User: The target is the Nas2 N-terminal domain-containing protein from a Chloroflexota bacterium.

Target sequence: MAAPNPTIQKLLDEAKAQLAAAKAEKARLYPPNTDPLGAPDKYPRDYTPAQITKHNRLDAEIEMLEQRVDDLQLRLYSK

Starting antibody Fv, with VH and VL each numbered sequentially: VH: EVQLVESGGGLVQPGGSLRLSCAASGFTFSDYYMSWVRQAPGKGPEWVANINRKGDKTHYVDSVKGRFTISRDNAKNSLYLQMNSLRAEDTAVYYCARNDLALIMFDYWGQGTLVTVSS VL: DIQMTQSPSSLSASVGDRVTVTCRASEFIFGYLNWYQQKPGKAPKVLIYAADNLQSGVPSRFSGSGSGTDFTLTISSLQPEDFATYYCQQQKGFVLTFGQGTKLEIK

The predicted pose of the binder on its target:
Amino acid sequence: MAAPNPTIQKLLDEAKAQLAAAKAEKARLYPPNTDPLGAPDKYPRDYTPAQITKHNRLDAEIEMLEQRVDDLQLRLYSK
Amino acid sequence: EVQLVESGGGLVQPGGSLRLSCAASGFTFSDYYMSWVRQAPGKGPEWVANINRKGDKTHYVDSVKGRFTISRDNAKNSLYLQMNSLRAEDTAVYYCARNDLALIMFDYWGQGTLVTVSS
Amino acid sequence: DIQMTQSPSSLSASVGDRVTVTCRASEFIFGYLNWYQQKPGKAPKVLIYAADNLQSGVPSRFSGSGSGTDFTLTISSLQPEDFATYYCQQQKGFVLTFGQGTKLEIK
């Protein structure tokens, strides 16, 4: 069984930490019942444009980090 | 081999529009985030825009928000940059760059296409 | 945005010299720092990724070091073909930034 590539392992650990932090920040700022992309009729829908912009940037960052984690996992045992 | 070939640059007046294209070959285009990076004469590179694999999430440097639109057509292996309301400070060589998300780098760049915004 | 500051802005050196270029980030970026070489009329080419990893095909005289906010590119024995401008670039976040560059002139 090949040992994991140490560079890829370090990058993977860092990406996972960043992903967890971004998800926690999103949950803190935009709880599931008030998520701008969620069901607005259940909770207040009056986020400012700046808050919506921040939500969308955070959402894009989470997607990017999820993809980076997946890509790093695929390369973990690369030569 | 990976190739990225930009086109669509030219001379345009302030307030005008241009559409840049980047033809990709030698790799599975739809597997990669892509970026536009520009470089003004005598200056360092400046990242302009990024697009995810599906093309439904985009991000821009603040100076171009609302004026530039990055898009992709995965069936045509092509990346685009629609540039509206052009300003003199947009004058630059525009590069198409492939983003290796795992290694956190732009691993392949095109030759660039020159955009000149001048009266 | 994360600002990247390179030092020096330019330098002159002789073939065989050991050359060091530094890059400082305005906030902690872990090791998410790349070094690019750019020759006149050409696109940048990645030399070092993730602070200290040599890209395939890049000569072993190039090396990178650093973590956090302070990073260094070293050329252990300068060659004539190393005349170029060198850029650092951070990719911690979604907004990517480059340093202003270090122009290396060969005496």

Expert: All structures and effects on binding discussed here come from a computer model, not from measurement.

User: Is the VH K57R variant predicted to be a better binder than the starting template?

Expert: No, it is predicted to be comparable, so the template stays. Like the lysine, the arginine rests against target A60 and E63, and it adds a salt bridge to E63. That pairing brings no clear gain, perhaps because both charges give up water to form it.

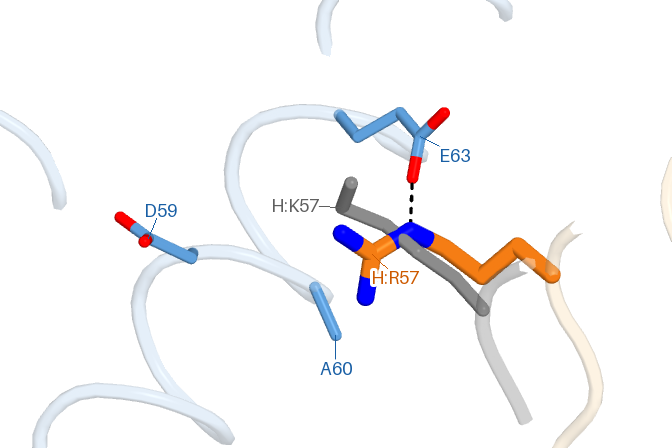
VH K57R near target D59, A60 and E63, with the old side chain gray, the new one orange and target residues blue. In every panel, a dashed line is a polar contact in that particular model; the text follows the consensus of the predictions, so the two can differ.

User: Explain briefly how VH Y33F changes binding.

Expert: It erodes predicted binding. The tyrosine lies against target M64 and Q67, whereas phenylalanine only grazes Q67, and VH N52 loses its hydrogen bond to target E63. The two side chains differ by just a hydroxyl, which may help seat the ring on this partly polar surface.

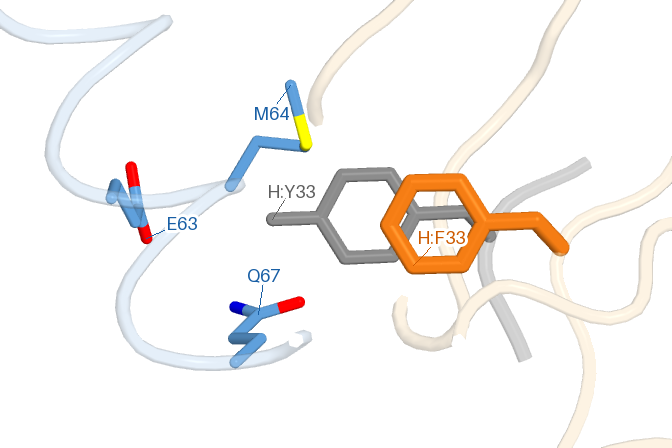
VH Y33F beside target E63, M64 and Q67.

User: Is VH L101D + VL F94L an upgrade over the template?

Expert: No, it is modelled as a sideways move and is not kept. VH L101 contacts target M64 and R68, while the aspartate pairs with target R75 in a shifted pose. VL L94 retains the contact with target M64 and adds A60. Hydrogen bonds from VH N52 and R53 to the target disappear, possibly cancelling the gains.

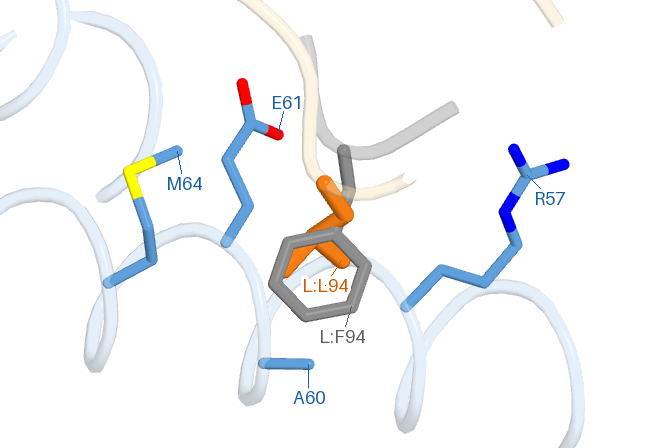
VL F94L with target R57, A60, E61 and M64.

User: Is VH Y33I + VH L101K + VL F30N predicted to bind better?

Expert: No, it is predicted to be worse. Both VH positions give up target M64 and now touch the helix only lightly, while VL position 30 remains peripheral. VH R53 also loses its salt bridge to target D71. Lysine may be a poor fit near the positive target R68, but no single substitution can be blamed.

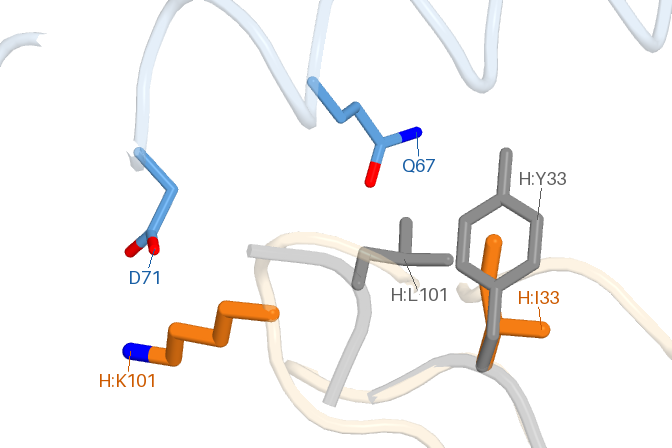
VH Y33I + VH L101K near target Q67 and D71, with the old binder overlaid on the new pose.

User: How does VH K57R + VH I104V + VL F30G change binding?

Expert: It boosts predicted binding, and this variant becomes the template. VH R57 forms a salt bridge with target E63 and lies along D59 and A60. VH V104 meets target R68 as the isoleucine does, and VL F30G removes a faint contact with target Q18. Since VH K57R alone is neutral, the gain presumably needs at least one of the other substitutions, though the contacts do not say which.

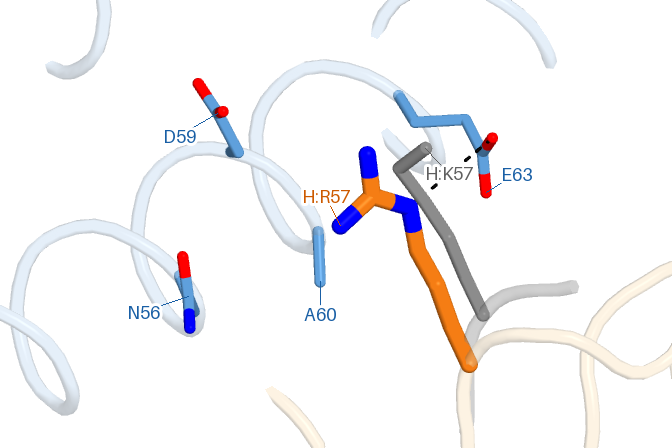
VH K57R among target N56, D59, A60 and E63.

User: Is VH A102V + VH V104A an upgrade?

Expert: No, it is a large predicted downgrade. VH position 102 still touches target D71, L72 and R75, but alanine at VH 104 no longer reaches target R68. Added bulk at the first site, lost contact at the second, or both could be responsible.

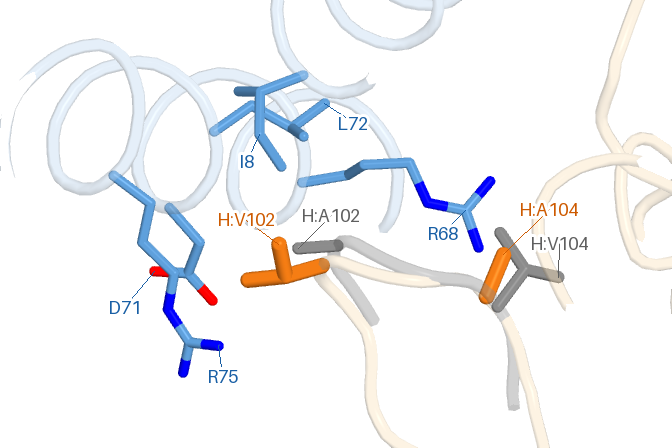
VH A102V + VH V104A with target I8, R68, D71, L72 and R75.

User: Is VH Y33F + VH A102D expected to be the better binder?

Expert: No, it is expected to be far worse. In this template VH Y33 hydrogen-bonds to target E63 and Q67, which phenylalanine cannot do. VH D102 gains a salt bridge to target R75 but loses alanine's contacts with D71 and L72. Repulsion from target D71 may add to the cost already seen for VH Y33F.

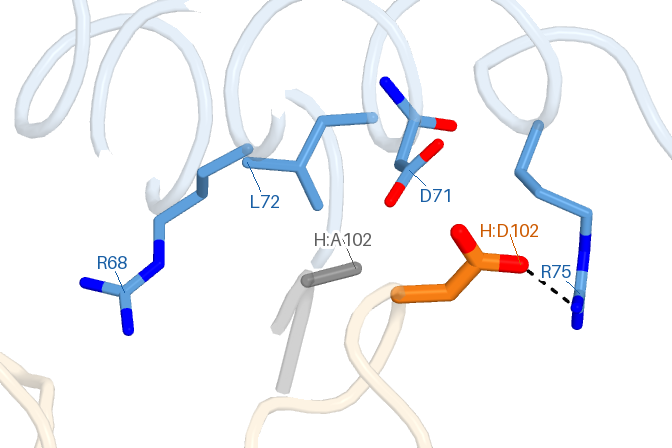
VH A102D beside target R68, D71, L72 and R75.

User: What does VH A102V alone do to binding?

Expert: It sharply erodes predicted binding. Valine touches the same target residues as alanine, D71, L72 and R75, yet VH Y33 loses its hold on target E63 and M64, and VH R53 no longer rests on target Q67. The site seems too tight for a branched side chain, so making room may disturb contacts farther along the helix.

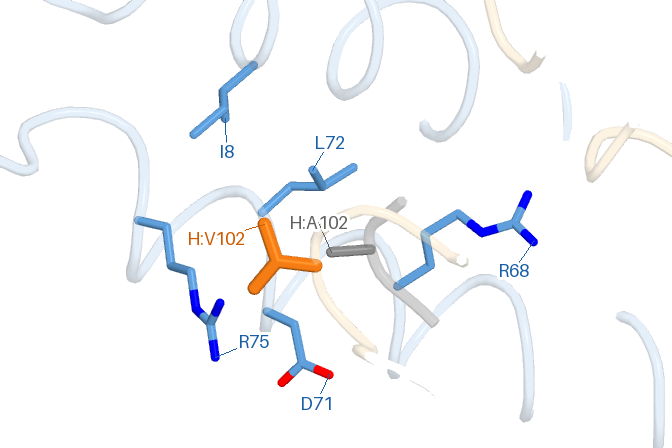
VH A102V among target I8, R68, D71, L72 and R75.

User: Is VH R53K + VL G31N an upgrade over the template?

Expert: No, the prediction is a sideways move, and neither substitution is kept. Lysine preserves arginine's contact with target Q67 and its salt bridge to D71. VL N31 turns glycine's faint contact with target E14 into a hydrogen bond, but VL Y32 lets go of target L11, which may offset it.

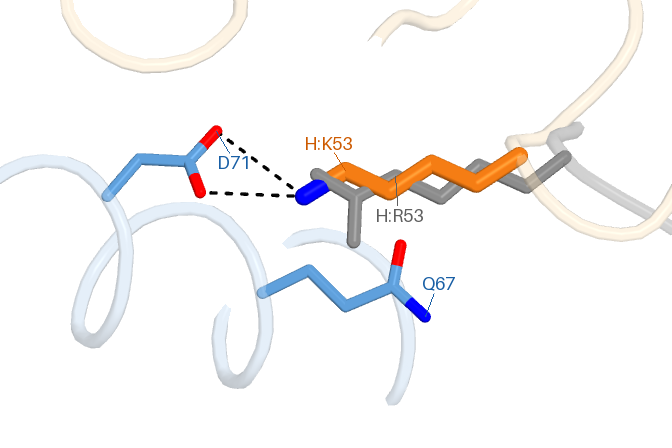
VH R53K with target Q67 and D71.

User: Is the VH Y33R + VH V104W variant predicted to bind better?

Expert: No, it is predicted to be far worse. The model cannot place this variant reliably, so there are no new contacts to interpret. In the template, VH Y33 engages target E63, M64 and Q67, and VH V104 meets target R68. Losing the tyrosine or fitting in a bulky tryptophan could each be disruptive.

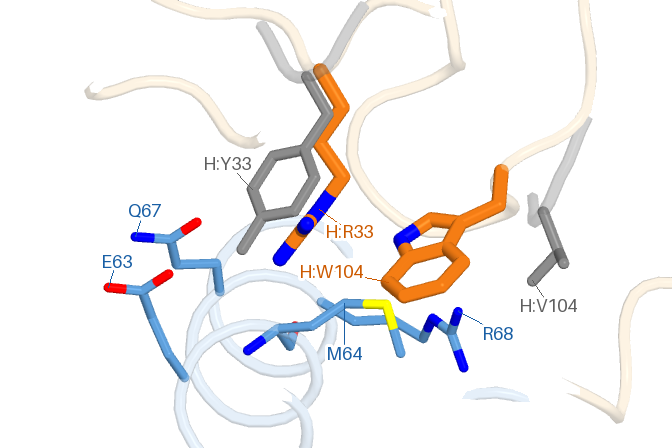
VH Y33R + VH V104W overlaid on the template's pose, near target E63, M64, Q67 and R68.

User: Explain how VH A102M changes binding.

Expert: It greatly weakens computed binding. Methionine keeps target L72 and R75 and reaches I8, but gives up D71. As with valine, VH Y33 loses target E63 and M64, again suggesting that bulk here unsettles the rest of the interface.

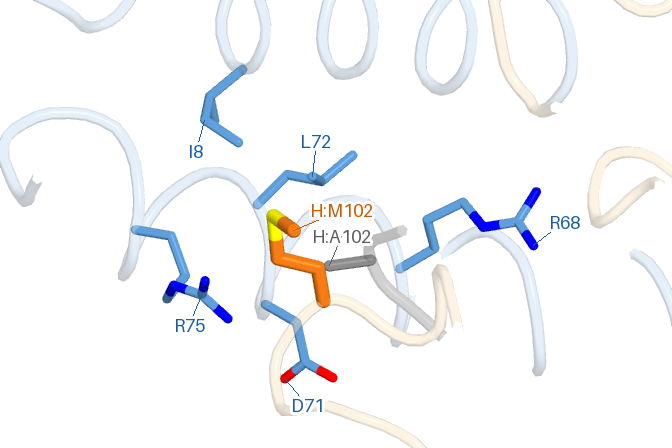
VH A102M with target I8, R68, D71, L72 and R75.

User: Is VH N99L + VL Y32L an upgrade?

Expert: Yes, it is a predicted upgrade, and both substitutions join the template. VH L99 brushes target M64, where asparagine makes no lasting contact. VL L32 trades tyrosine's hydrogen bond to the target L11 backbone for light contacts with L11, E14, Q18 and R68. Meanwhile VH L101 gains target Q67, and VH A102 gains a backbone hydrogen bond to target R68. CDR-H3 may be settling in better, though neither substitution can take sole credit.

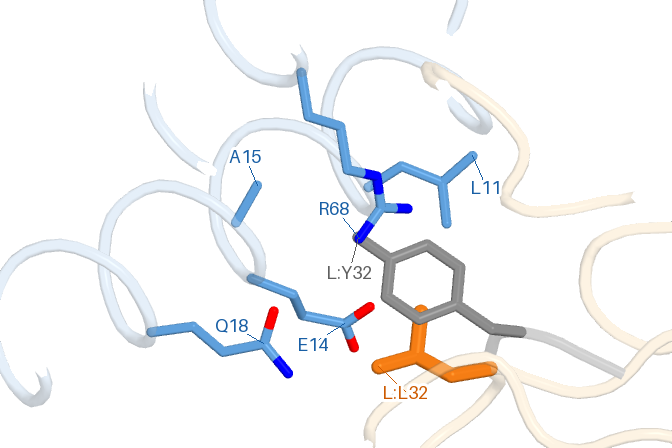
VL Y32L near target L11, E14, A15, Q18 and R68.

User: Is VH Y33L + VH L101Y predicted to be the better binder?

Expert: No, it is predicted to be much worse. VH Y101 keeps leucine's contacts with target M64, Q67 and R68 and hydrogen-bonds to the M64 backbone, but the backbone bond to R68 goes. VH L33 loses target M64 and only skims Q67, while VH N52 and R53 lose hydrogen bonds. A tyrosine at one site apparently cannot replace a tyrosine at the other.

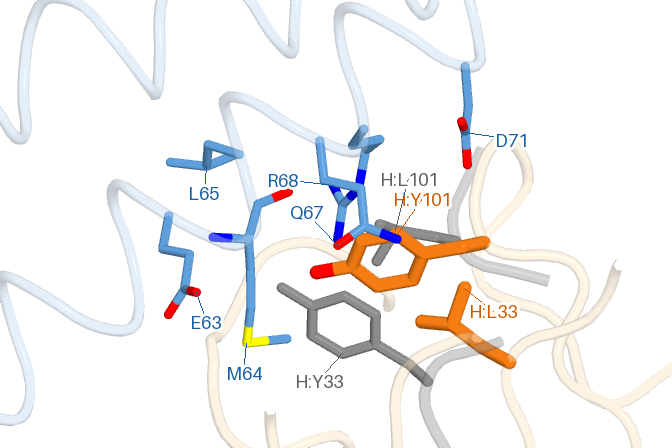
VH Y33L + VH L101Y along target E63, M64, Q67, R68 and D71.

User: How does VH A102I + VL N53Q affect binding?

Expert: It erodes modelled binding. Both positions keep their partners: target R68, D71, L72 and R75 for VH I102, and target T7 for VL Q53. However, VH D100 loses its salt bridge to target R75. Earlier variants make the bulkier isoleucine the likelier cause.

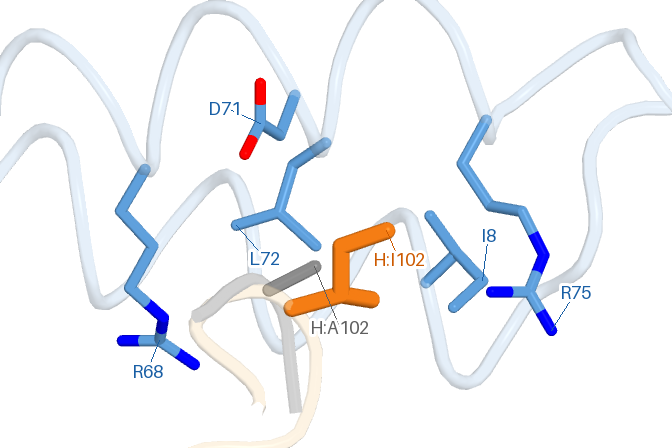
VH A102I beside target I8, R68, D71, L72 and R75.

User: Is VH A102S an upgrade over the template?

Expert: No, it is a predicted sideways move, so alanine stays. Serine keeps the backbone hydrogen bond to target R68 and the contacts with L72 and R75, exchanging the D71 contact for a hydrogen bond to R75. This suggests that size matters more here than polarity.

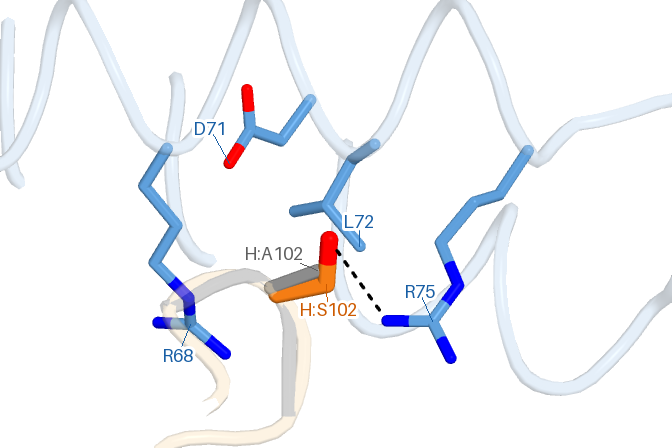
VH A102S with target R68, D71, L72 and R75.

User: Is VH A102Q + VL K92N + VL F94T expected to bind better?

Expert: No, it is expected to be far worse, and no dependable pose emerges to explain why. In the template, VH A102 sits against target D71, L72 and R75, VL K92 grazes target Q18, and VL F94 covers target E61 and M64. Glutamine is plausibly too large, but the VL substitutions may contribute.

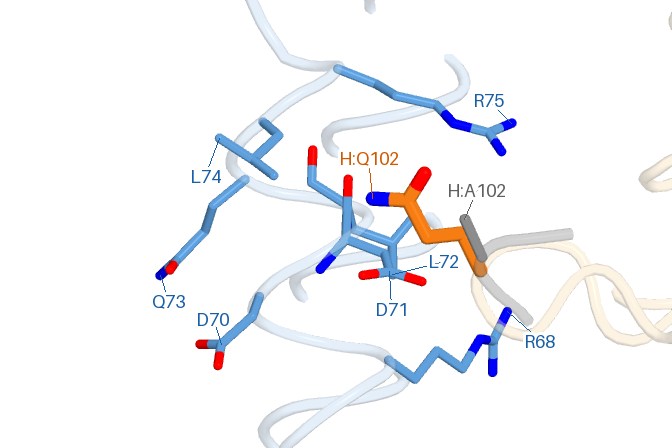
VH A102Q overlaid on the template's pose, near target R68, D71, L72 and R75.

User: Explain briefly how VH V104E changes binding.

Expert: It boosts predicted binding and is carried into the template. Valine simply leans against target R68, whereas glutamate keeps that contact and adds a salt bridge. The pairing probably accounts for the gain, perhaps by steadying an arginine that also hydrogen-bonds with VH L101 and A102.

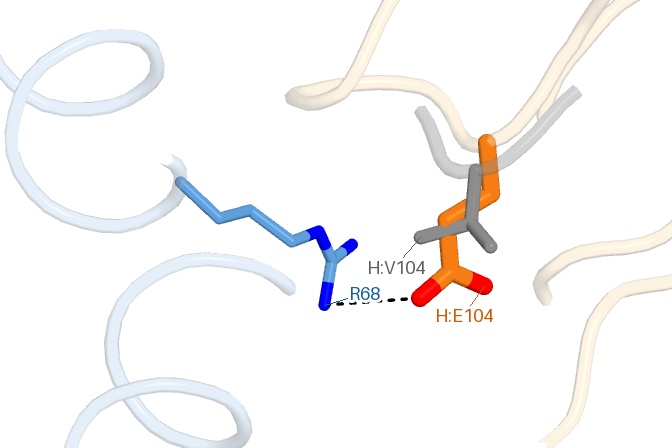
VH V104E beside target R68.

User: Is VL G93S an upgrade?

Expert: No, it is a predicted downgrade. Glycine lightly touches target M64, while serine has no stable target contact. Elsewhere, VL L32 loses target L11 and VL F94 loses target A60, although other contacts appear. The loop may need glycine's backbone freedom, but the contacts do not settle this.

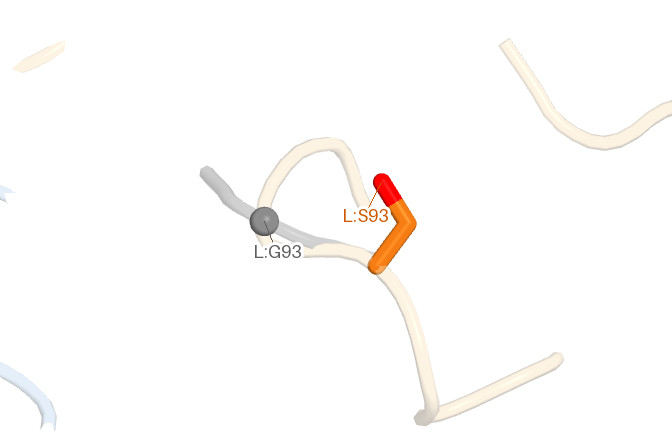
VL G93S, with no target residue near enough to be drawn.

User: Which design is best overall?

Expert: It is the template carrying VH K57R + VH N99L + VH I104E + VL F30G + VL Y32L. It is predicted to bind far better than the starting design, and its interface is modelled with confidence.

Final sequence: VH: EVQLVESGGGLVQPGGSLRLSCAASGFTFSDYYMSWVRQAPGKGPEWVANINRKGDRTHYVDSVKGRFTISRDNAKNSLYLQMNSLRAEDTAVYYCARLDLALEMFDYWGQGTLVTVSS VL: DIQMTQSPSSLSASVGDRVTVTCRASEFIGGLLNWYQQKPGKAPKVLIYAADNLQSGVPSRFSGSGSGTDFTLTISSLQPEDFATYYCQQQKGFVLTFGQGTKLEIK

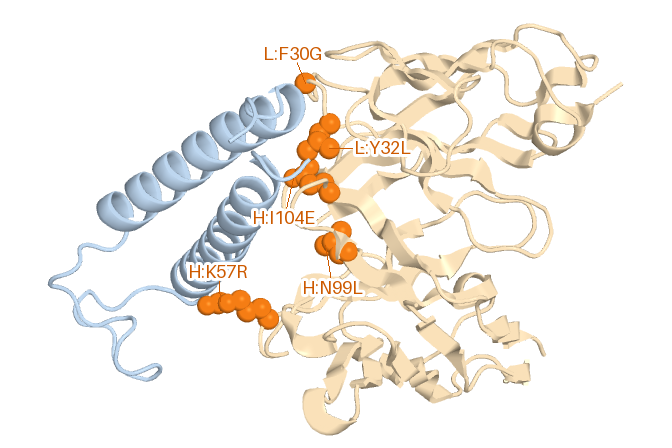
The whole final complex, with the target pale blue, the binder pale orange and side chains that differ from the start as orange spheres.

User: What does this target want from a binder?

Expert: The predictions favor a binder that follows the target helix from A60 to R75, covering its hydrophobic patches and pairing with its charges. VH Y33, VH L101 and VL F94 gather around target M64, with the tyrosine also hydrogen-bonding to target E63 and Q67. Positive side chains at VH 57 and 53 meet target E63 and D71, and negative ones at VH 104 and 100 meet target R68 and R75. Of these, only glutamate at VH 104 shows a predicted gain on its own.

They also favor a very small residue, alanine or serine, at VH 102 against target L72 and R75. Leucines at VH 99 and VL 32 help as a pair, and VL L32 and N53 extend the interface to target L11 and T7.

The predictions argue against anything larger at VH 102, against replacing VH Y33, even with phenylalanine, and against serine in place of VL G93. A new salt bridge or hydrogen bond is not enough by itself, and seems most useful when the surrounding contacts stay intact.